# Mutating a minibinder against thioredoxin

The starting design is a 90-residue minibinder that rests its third and fifth helices against the target, thioredoxin.

Target sequence: MTDSTPPESTGDGPTTRSPVELTDGTDYDDLLATHDLVLLEFVTSGCGICASMEPVLGAVARSAPGVVATVNAGLVPDLTAEFDVRSVPTLVVLRDGEAVARFDDGFQQADTLVDALEAHAAQ

Starting binder sequence: QNYYFNEREFREFVGKLSFEELLKNVTDPEYGYEFLINYGAVAGQETSEEADREALRTFERFAESVKDKNVSPAVKNYIDLLVDHYRDKL

Predicted structure:
């Protein structure tokens, strides 16, 4: 879906870091092939708490190691099943393709997610 | 607990509030953080540039209004994240 690309911000500095929107399992596989440390958020359309996470994920993407990605669970049923996603948002930290942390109990603060990424970046 | 779980009811409720009433809710020592999270969720569901500009103005006013207030760091930090988010979006 070419029209699902996140809009470009006009105020971006020389280095732009923002969450990557994944649209299918191929996007997920490609991301893991190029990034050792990933924070992945599963969302659905109309999820209010997922919307409230957007400012948090923007900050995490700019300040933490690794890459931040989002995916609509409905677009990736095999992946959603693999991670046993039962609620949204569900956030998973992946190190070399393995889940090393999971957050599925609602809103998460940026410091919590940054700390989780930093804990696994030094390995 | 889900203080404002129903998004439509919450949107209708906050849509009737003045800025001063919004600020009173955001600075509430017991419920302010949850109110702010839910308010941010409602703002994030709006999809027009006009709504985004109005959201930015509101969050910038929140940031200025809480500078010298004794509110939790979580409230101050999330207000700052909201301001940054909408500045980047616009």
């Amino acid at each position: 879906m070419t029209d699902s690309t996140p809009p470009e911000s006009t105020g971006d500095g020389p280095t732009t870091r923002s969450p990557v929107e994944l649209t299918d399992g191929t996007d997920y596989d490609d991301l893991l092939a190029t990034h050792d440390l990933v924070l992945l958020e599963f969302v659905t359309s109309g999820c209010g708490i997922c919307a409230s996470m957007e400012p948090v994920l923007g900050a995490v993407a700019r300040s933490a190691p690794g890459v931040v990605a989002t995916v609509n669970a409905g677009l990736v049923p095999d992946l959603t099943a693999e991670f046993d996603v039962r609620s949204v948002p569900t956030l998973v930290v992946l190190r070399d393709g393995e889940a090393v942390a999971r957050f599925d109990d609602g809103f998460q603060q940026a410091d919590t997610l940054v700390d989780a990424l930093e804990a696994h970046a030094a390995q | 607990q889900n203080y404002y779980f129903n998004e439509r009811e919450f949107r209708e409720f906050v849509g009737k509030l003045s800025f001063e009433e919004l600020l009173k809710n955001v600075t509430d020592p017991e419920y302010g953080y949850e109110f702010l999270i839910n308010y941010g969720a409602v703002a994030g569901q709006e999809t027009s540039e006009e709504a985004d500009r109005e959201a930015l103005r509101t969050f910038e006013r929140f940031a200025e209004s809480v500078k010298d207030k004794n509110v939790s760091p979580a409230v101050k930090n999330y207000i700052d994240l909201l301001v940054d988010h909408y500045r980047d979006k616009l």

On binder helix 3, Ile37 lies against the target's Phe107 and Ala41 against its Gly48, while Tyr33 hydrogen-bonds to target Gln109 and Gln45 to the backbone of target Gly46. On binder helix 5, Tyr78 hydrogen-bonds to the backbone of target Ser52 and meets the target's Val56 and Phe107. Further along that helix, Leu81 covers target Pro55 and Val56, His85 touches target Glu54 and Pro55, and Asp88 forms a salt bridge with target Arg62.

All structures and binding outcomes here are computed predictions, with no experiments behind them. Each step mutates the running best, initially the starting design, and is compared with it.

1. Following Ile37Val, the complex shows impaired predicted binding. Valine still reaches target Phe107, but with one carbon fewer. Elsewhere, binder Tyr33 trades its hydrogen bond to target Gln109 for contact with Phe107, and binder Leu81 loses target Pro55. The shorter side chain may let the interface settle into a poorer fit.

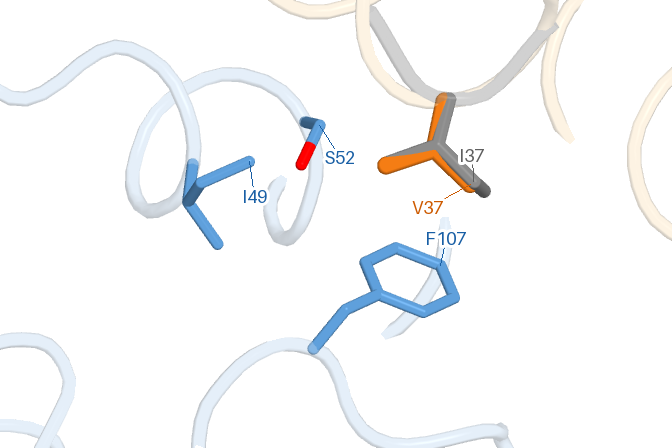
Ile37Val, with the old side chain in gray, the new one in orange, and target Ile49, Ser52 and Phe107 in blue. These views use one predicted model apiece and draw its polar contacts as dashes; a bond that most other predictions lack is treated as absent in the text.

2. What Lys89Gln does to modelled binding is reduce it. Neither residue keeps a steady contact with the target, yet the hydrogen bonds from binder Tyr33 and Gln45 disappear, and Tyr33 now leans on target Phe107. The contacts do not explain how position 89 causes these changes.

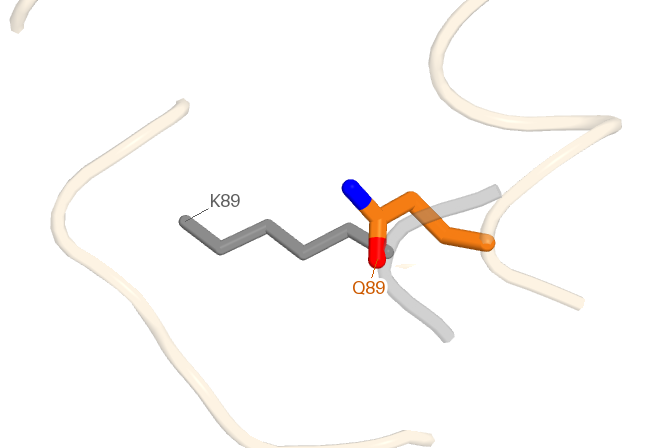
Lys89Gln, with no target residue near enough to be drawn.

3. If Ile37Ala is tested, it is expected to come out far behind the running best. Isoleucine lies against target Phe107, whereas the alanine variant cannot be placed reliably on the target. Together with step 1, this suggests that the aromatic ring needs a sizeable hydrophobic partner: the more the side chain is trimmed, the greater the cost.

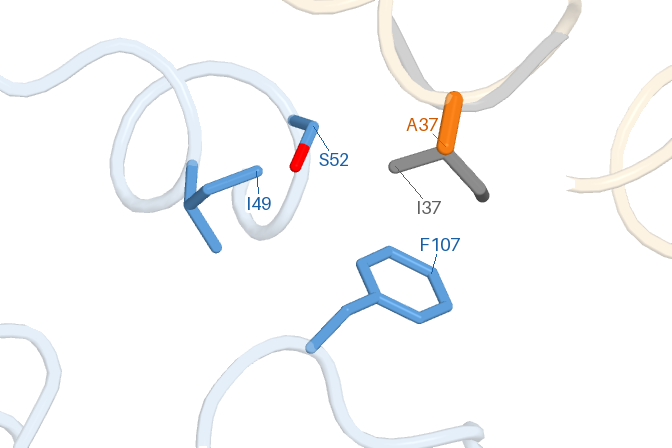
Ile37Ala laid onto the earlier design's pose, beside target Ile49, Ser52 and Phe107.

4. Ile37Val combined with Tyr78Gln greatly weakens predicted affinity. Both original residues touch target Phe107, and without them no dependable binding arrangement emerges. Glutamine can form hydrogen bonds but lacks tyrosine's broad ring. Valine alone costs less in step 1, so the change at position 78 probably adds to the damage.

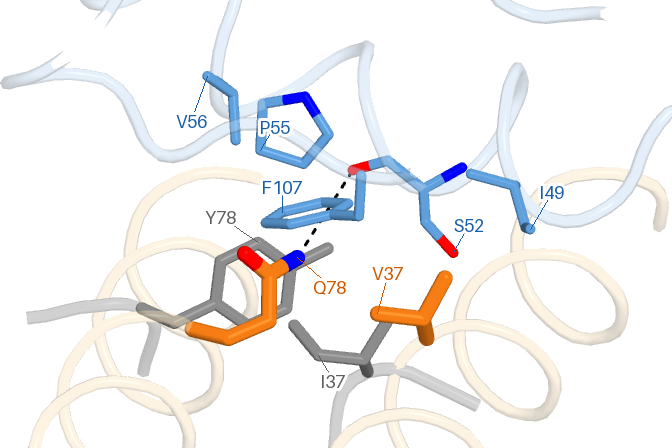
Tyr78Gln and Ile37Val, with target Ile49, Ser52, Pro55, Val56 and Phe107.

5. In the prediction, Ala41Ile with Tyr78Arg appears to compromise binding severely, leaving the binder's position uncertain. Isoleucine adds branched bulk where alanine sits against target Gly48, and arginine brings a charge to the nonpolar patch of target Val56 and Phe107. Either could be harmful, and this step does not separate them.

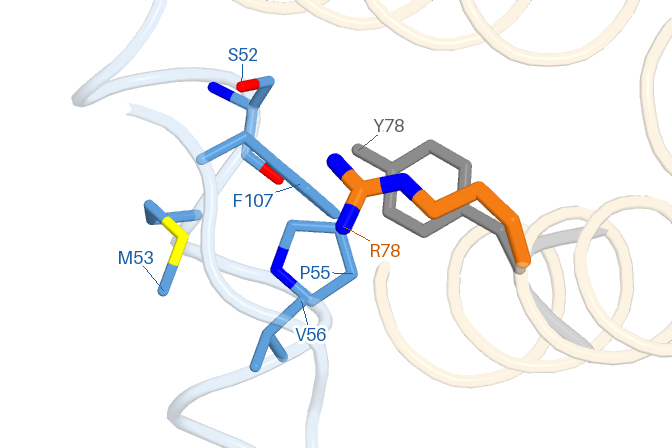
Tyr78Arg overlaid on the earlier design's pose, near target Ser52, Met53, Pro55, Val56 and Phe107.

6. Following Asn38Arg and Gln45Lys, the complex shows essentially unchanged predicted binding. Asn38 only grazes target Ile49, and arginine finds no lasting partner. Lys45 keeps the hydrogen bond to the backbone of target Gly46, plausibly because lysine, like glutamine, carries a donor on a long side chain. Neither mutation is carried forward.

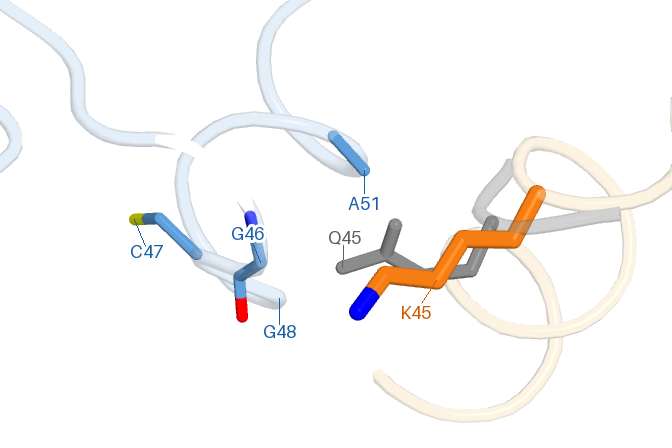
Gln45Lys beside target Gly46, Cys47, Gly48 and Ala51.

7. What Gln1His with Leu81Glu does to computed binding is improve it greatly, and this variant becomes the running best. Position 1, in a loop, has no steady target contact before or after. Glu81 keeps leucine's contact with target Pro55 and exchanges target Val56 for Ala59, while binder Asp84 gains a salt bridge to target Arg62. Glutamate can pack with its methylene groups while leaving its charge in water. These contacts make position 81 the likelier cause, although neither mutation is tried alone.

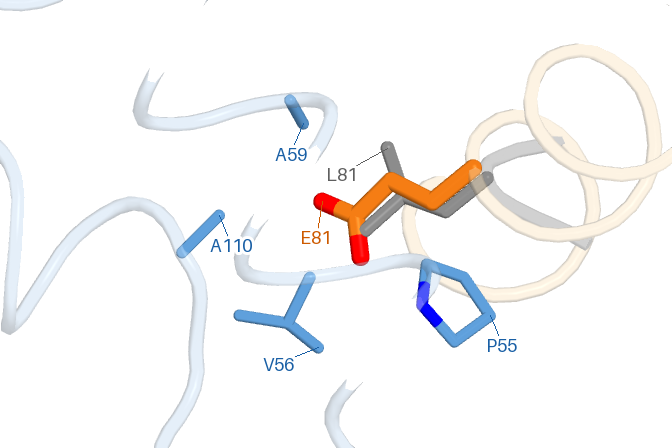
Leu81Glu with target Pro55, Val56, Ala59 and Ala110.

8. If Ala74Leu and Glu81Arg are tested together, they are expected to fall far behind the running best. The model finds no convincing placement for this variant. Leucine enlarges a residue that only brushes target Gln109. Arginine lengthens the side chain beside target Pro55 and Ala59 and reverses its charge, which may be unwelcome with target Arg62 one turn further along the helix. The loss cannot be assigned to either mutation alone.

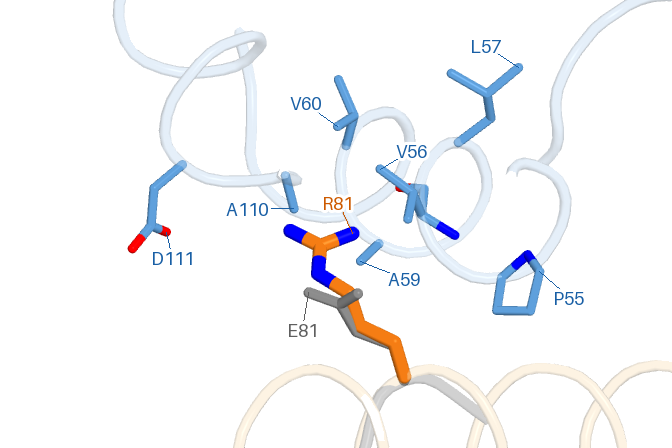
Glu81Arg laid onto the earlier design's pose, among target residues including Pro55, Val56, Ala59 and Ala110.

9. Leu82Gln sharply weakens predicted affinity for the target. In the running best, Leu82 rests against target Pro55; with glutamine, the complex has no well-defined arrangement. A polar amide is probably a poor substitute for leucine's hydrocarbon surface against the proline ring.

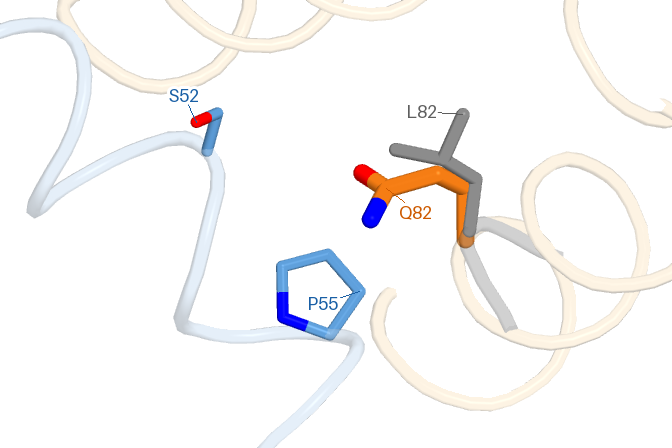
Leu82Gln overlaid on the earlier design's pose, beside target Ser52 and Pro55.

10. As modelled, Gly44Ser with Leu82Lys appears to compromise binding heavily, and the binder cannot be located with any certainty. Serine adds a side chain where glycine just skims target Ala51, and lysine puts a charged residue in place of the leucine on target Pro55. The result agrees with a need for nonpolar character at position 82, though Ser44 may contribute.

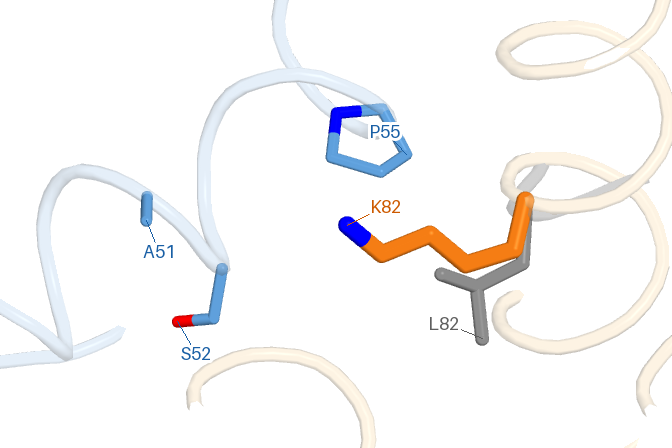
Leu82Lys laid onto the earlier design's pose, near target Ala51, Ser52 and Pro55.

11. Following Ala41Gly, the complex shows improved predicted binding, and the mutation joins Gln1His and Leu81Glu in the running best. Alanine's contact with target Gly48 goes, but the backbones of binder Gly41 and Ile37 now hydrogen-bond to target Ser52. Glycine usually costs a helix some stability. Here, removing the methyl group may more than repay that cost by letting helix 3 sit closer to the target.

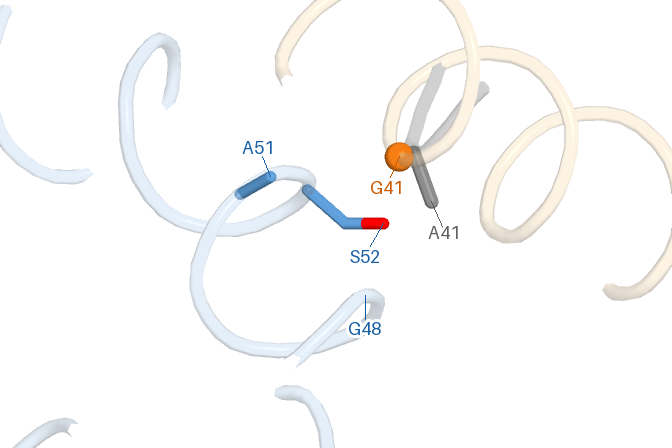
Ala41Gly with target Gly48, Ala51 and Ser52.

12. What Glu81Phe does to predicted binding is reduce it greatly. Phenylalanine retains the contacts with target Pro55 and Ala59 and even adds target Ala110, so the contacts alone do not explain the loss. The site may prefer glutamate's charge or flexibility to a rigid ring. Touching more of the target does not necessarily make a better design.

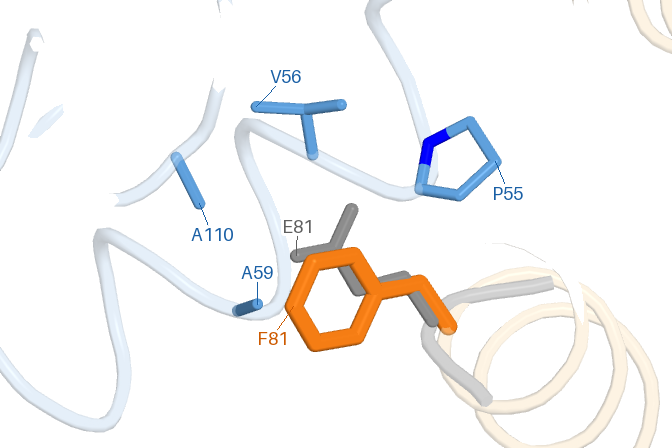
Glu81Phe with target Pro55, Val56, Ala59 and Ala110.

13. If Gly41Arg is tested, it is expected to finish far behind the running best. Glycine's backbone bonds to target Ser52, whereas the arginine variant yields no trustworthy model of the complex. A long, charged side chain probably has no room at this close approach, consistent with glycine's advantage over alanine and the poor result for the Ile41 variant in step 5.

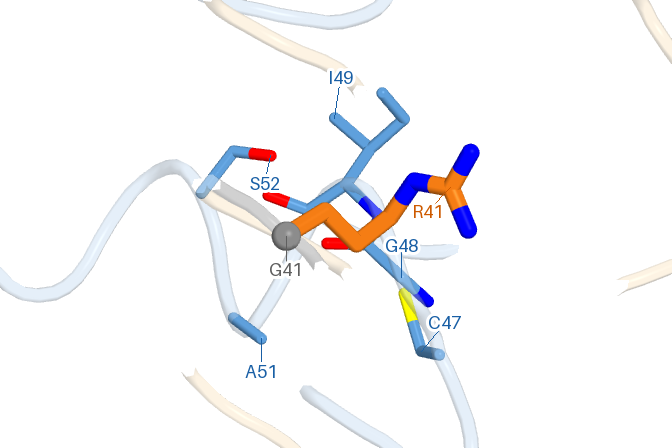
Gly41Arg overlaid on the earlier design's pose, near target Cys47, Gly48, Ile49, Ala51 and Ser52.

14. Tyr33Met leaves predicted affinity about as it is, and the running best keeps tyrosine. Methionine gives up the hydrogen bond and packing with target Gln109 and lies against target Phe107 instead. The backbone bonds from binder Ile37 and Gly41 to target Ser52 also vanish. Methionine pairs well with aromatic rings, which may offset the losses, and those hydrogen bonds do not seem indispensable.

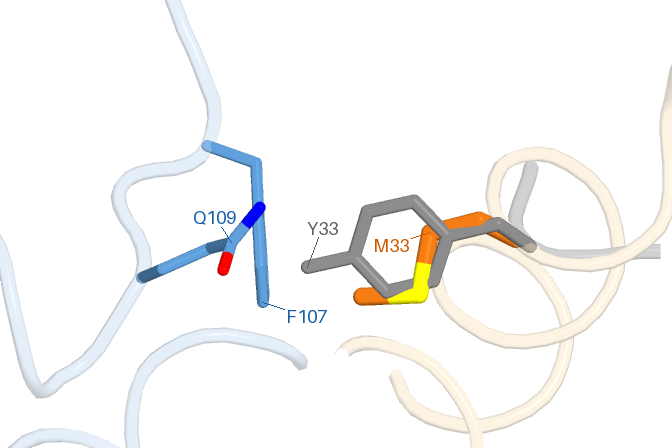
Tyr33Met beside target Phe107 and Gln109.

15. In the model, Glu81Trp appears to compromise binding severely. Where glutamate fits against target Pro55 and Ala59, tryptophan leaves the binder without a clear docking position. Together with phenylalanine in step 12, this suggests that large aromatic residues suit the site poorly, whether through their bulk or the loss of negative charge.

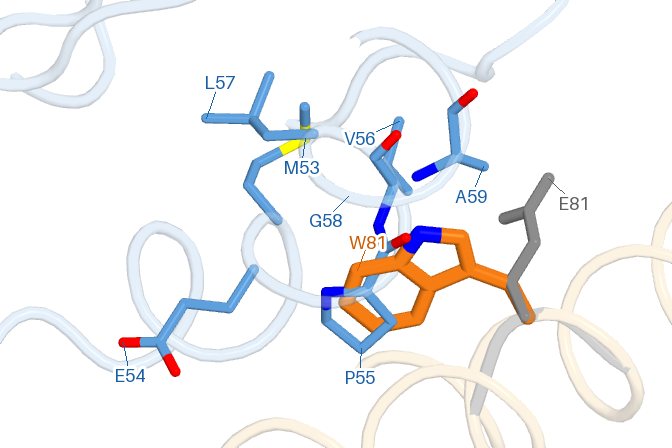
Glu81Trp laid onto the earlier design's pose, alongside target residues Met53 through Ala59.

16. Following Tyr78Leu, the complex shows greatly impaired predicted binding. Tyrosine spans target Pro55, Val56 and Phe107 and bonds to the backbone of target Ser52; leucine retains only Phe107. Binder helix 3 is affected too: Ile37 and Gly41 lose their backbone bonds to Ser52, and Tyr33 exchanges its bond to target Gln109 for contact with Phe107. Hydrophobicity alone seems insufficient here, and tyrosine's ring, its hydroxyl or both probably help seat the interface.

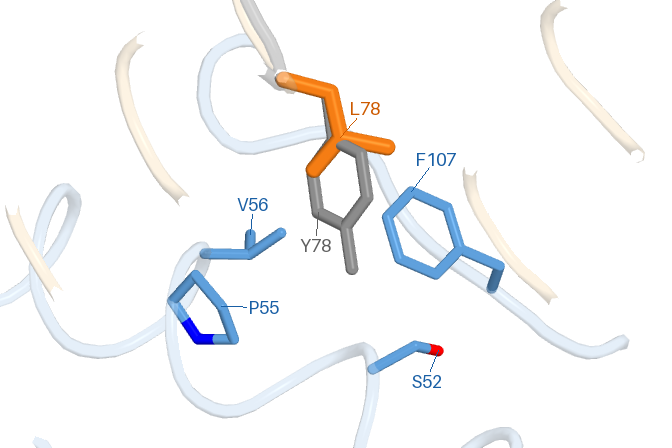
Tyr78Leu with target Ser52, Pro55, Val56 and Phe107.

The best design overall is the one from step 11, carrying Gln1His, Ala41Gly and Leu81Glu. It is predicted to bind far better than the starting design, and its interface is modelled with confidence.

Final binder sequence: HNYYFNEREFREFVGKLSFEELLKNVTDPEYGYEFLINYGGVAGQETSEEADREALRTFERFAESVKDKNVSPAVKNYIDELVDHYRDKL

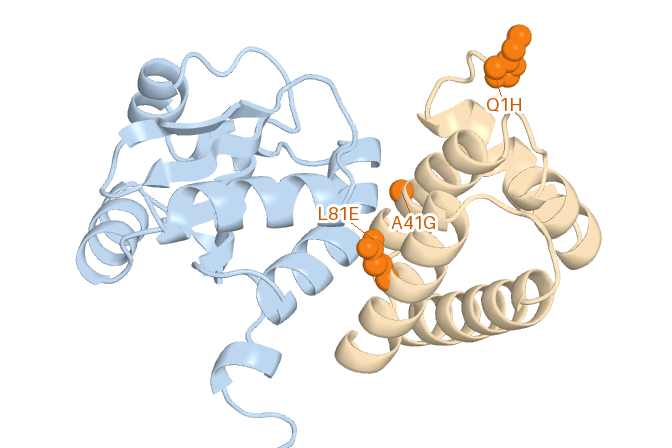
The whole final complex, with the target in pale blue, the binder in pale orange, and the side chains that differ from the start as orange spheres.

Against this thioredoxin, the predictions favor a binder that covers the target's nonpolar Pro55, Val56 and Phe107 while fitting closely around its Ser52. On the binder, that means tyrosine at 78 for both packing and hydrogen bonding, the full bulk of isoleucine at 37, nonpolar leucine at 82, and glycine at 41. Glutamate is the favored residue among those tried at 81, where it lies against target Pro55 and Ala59.

Around this center, binder Asp84 pairs with target Arg62, binder His85 rests on target Glu54 and Pro55, and binder Glu7 bonds to the backbone of target Gly48, although none of these is tested by mutation. Binder positions 33 and 45 look more tolerant: methionine serves at 33, as does lysine at 45 when accompanied by arginine at 38. The predictions disfavor shortening residue 37, adding bulk at 41, replacing Tyr78, placing large aromatics or possibly arginine at 81, and making residue 82 polar. They also favor keeping Lys89 over glutamine, even though it has no steady contact with the target.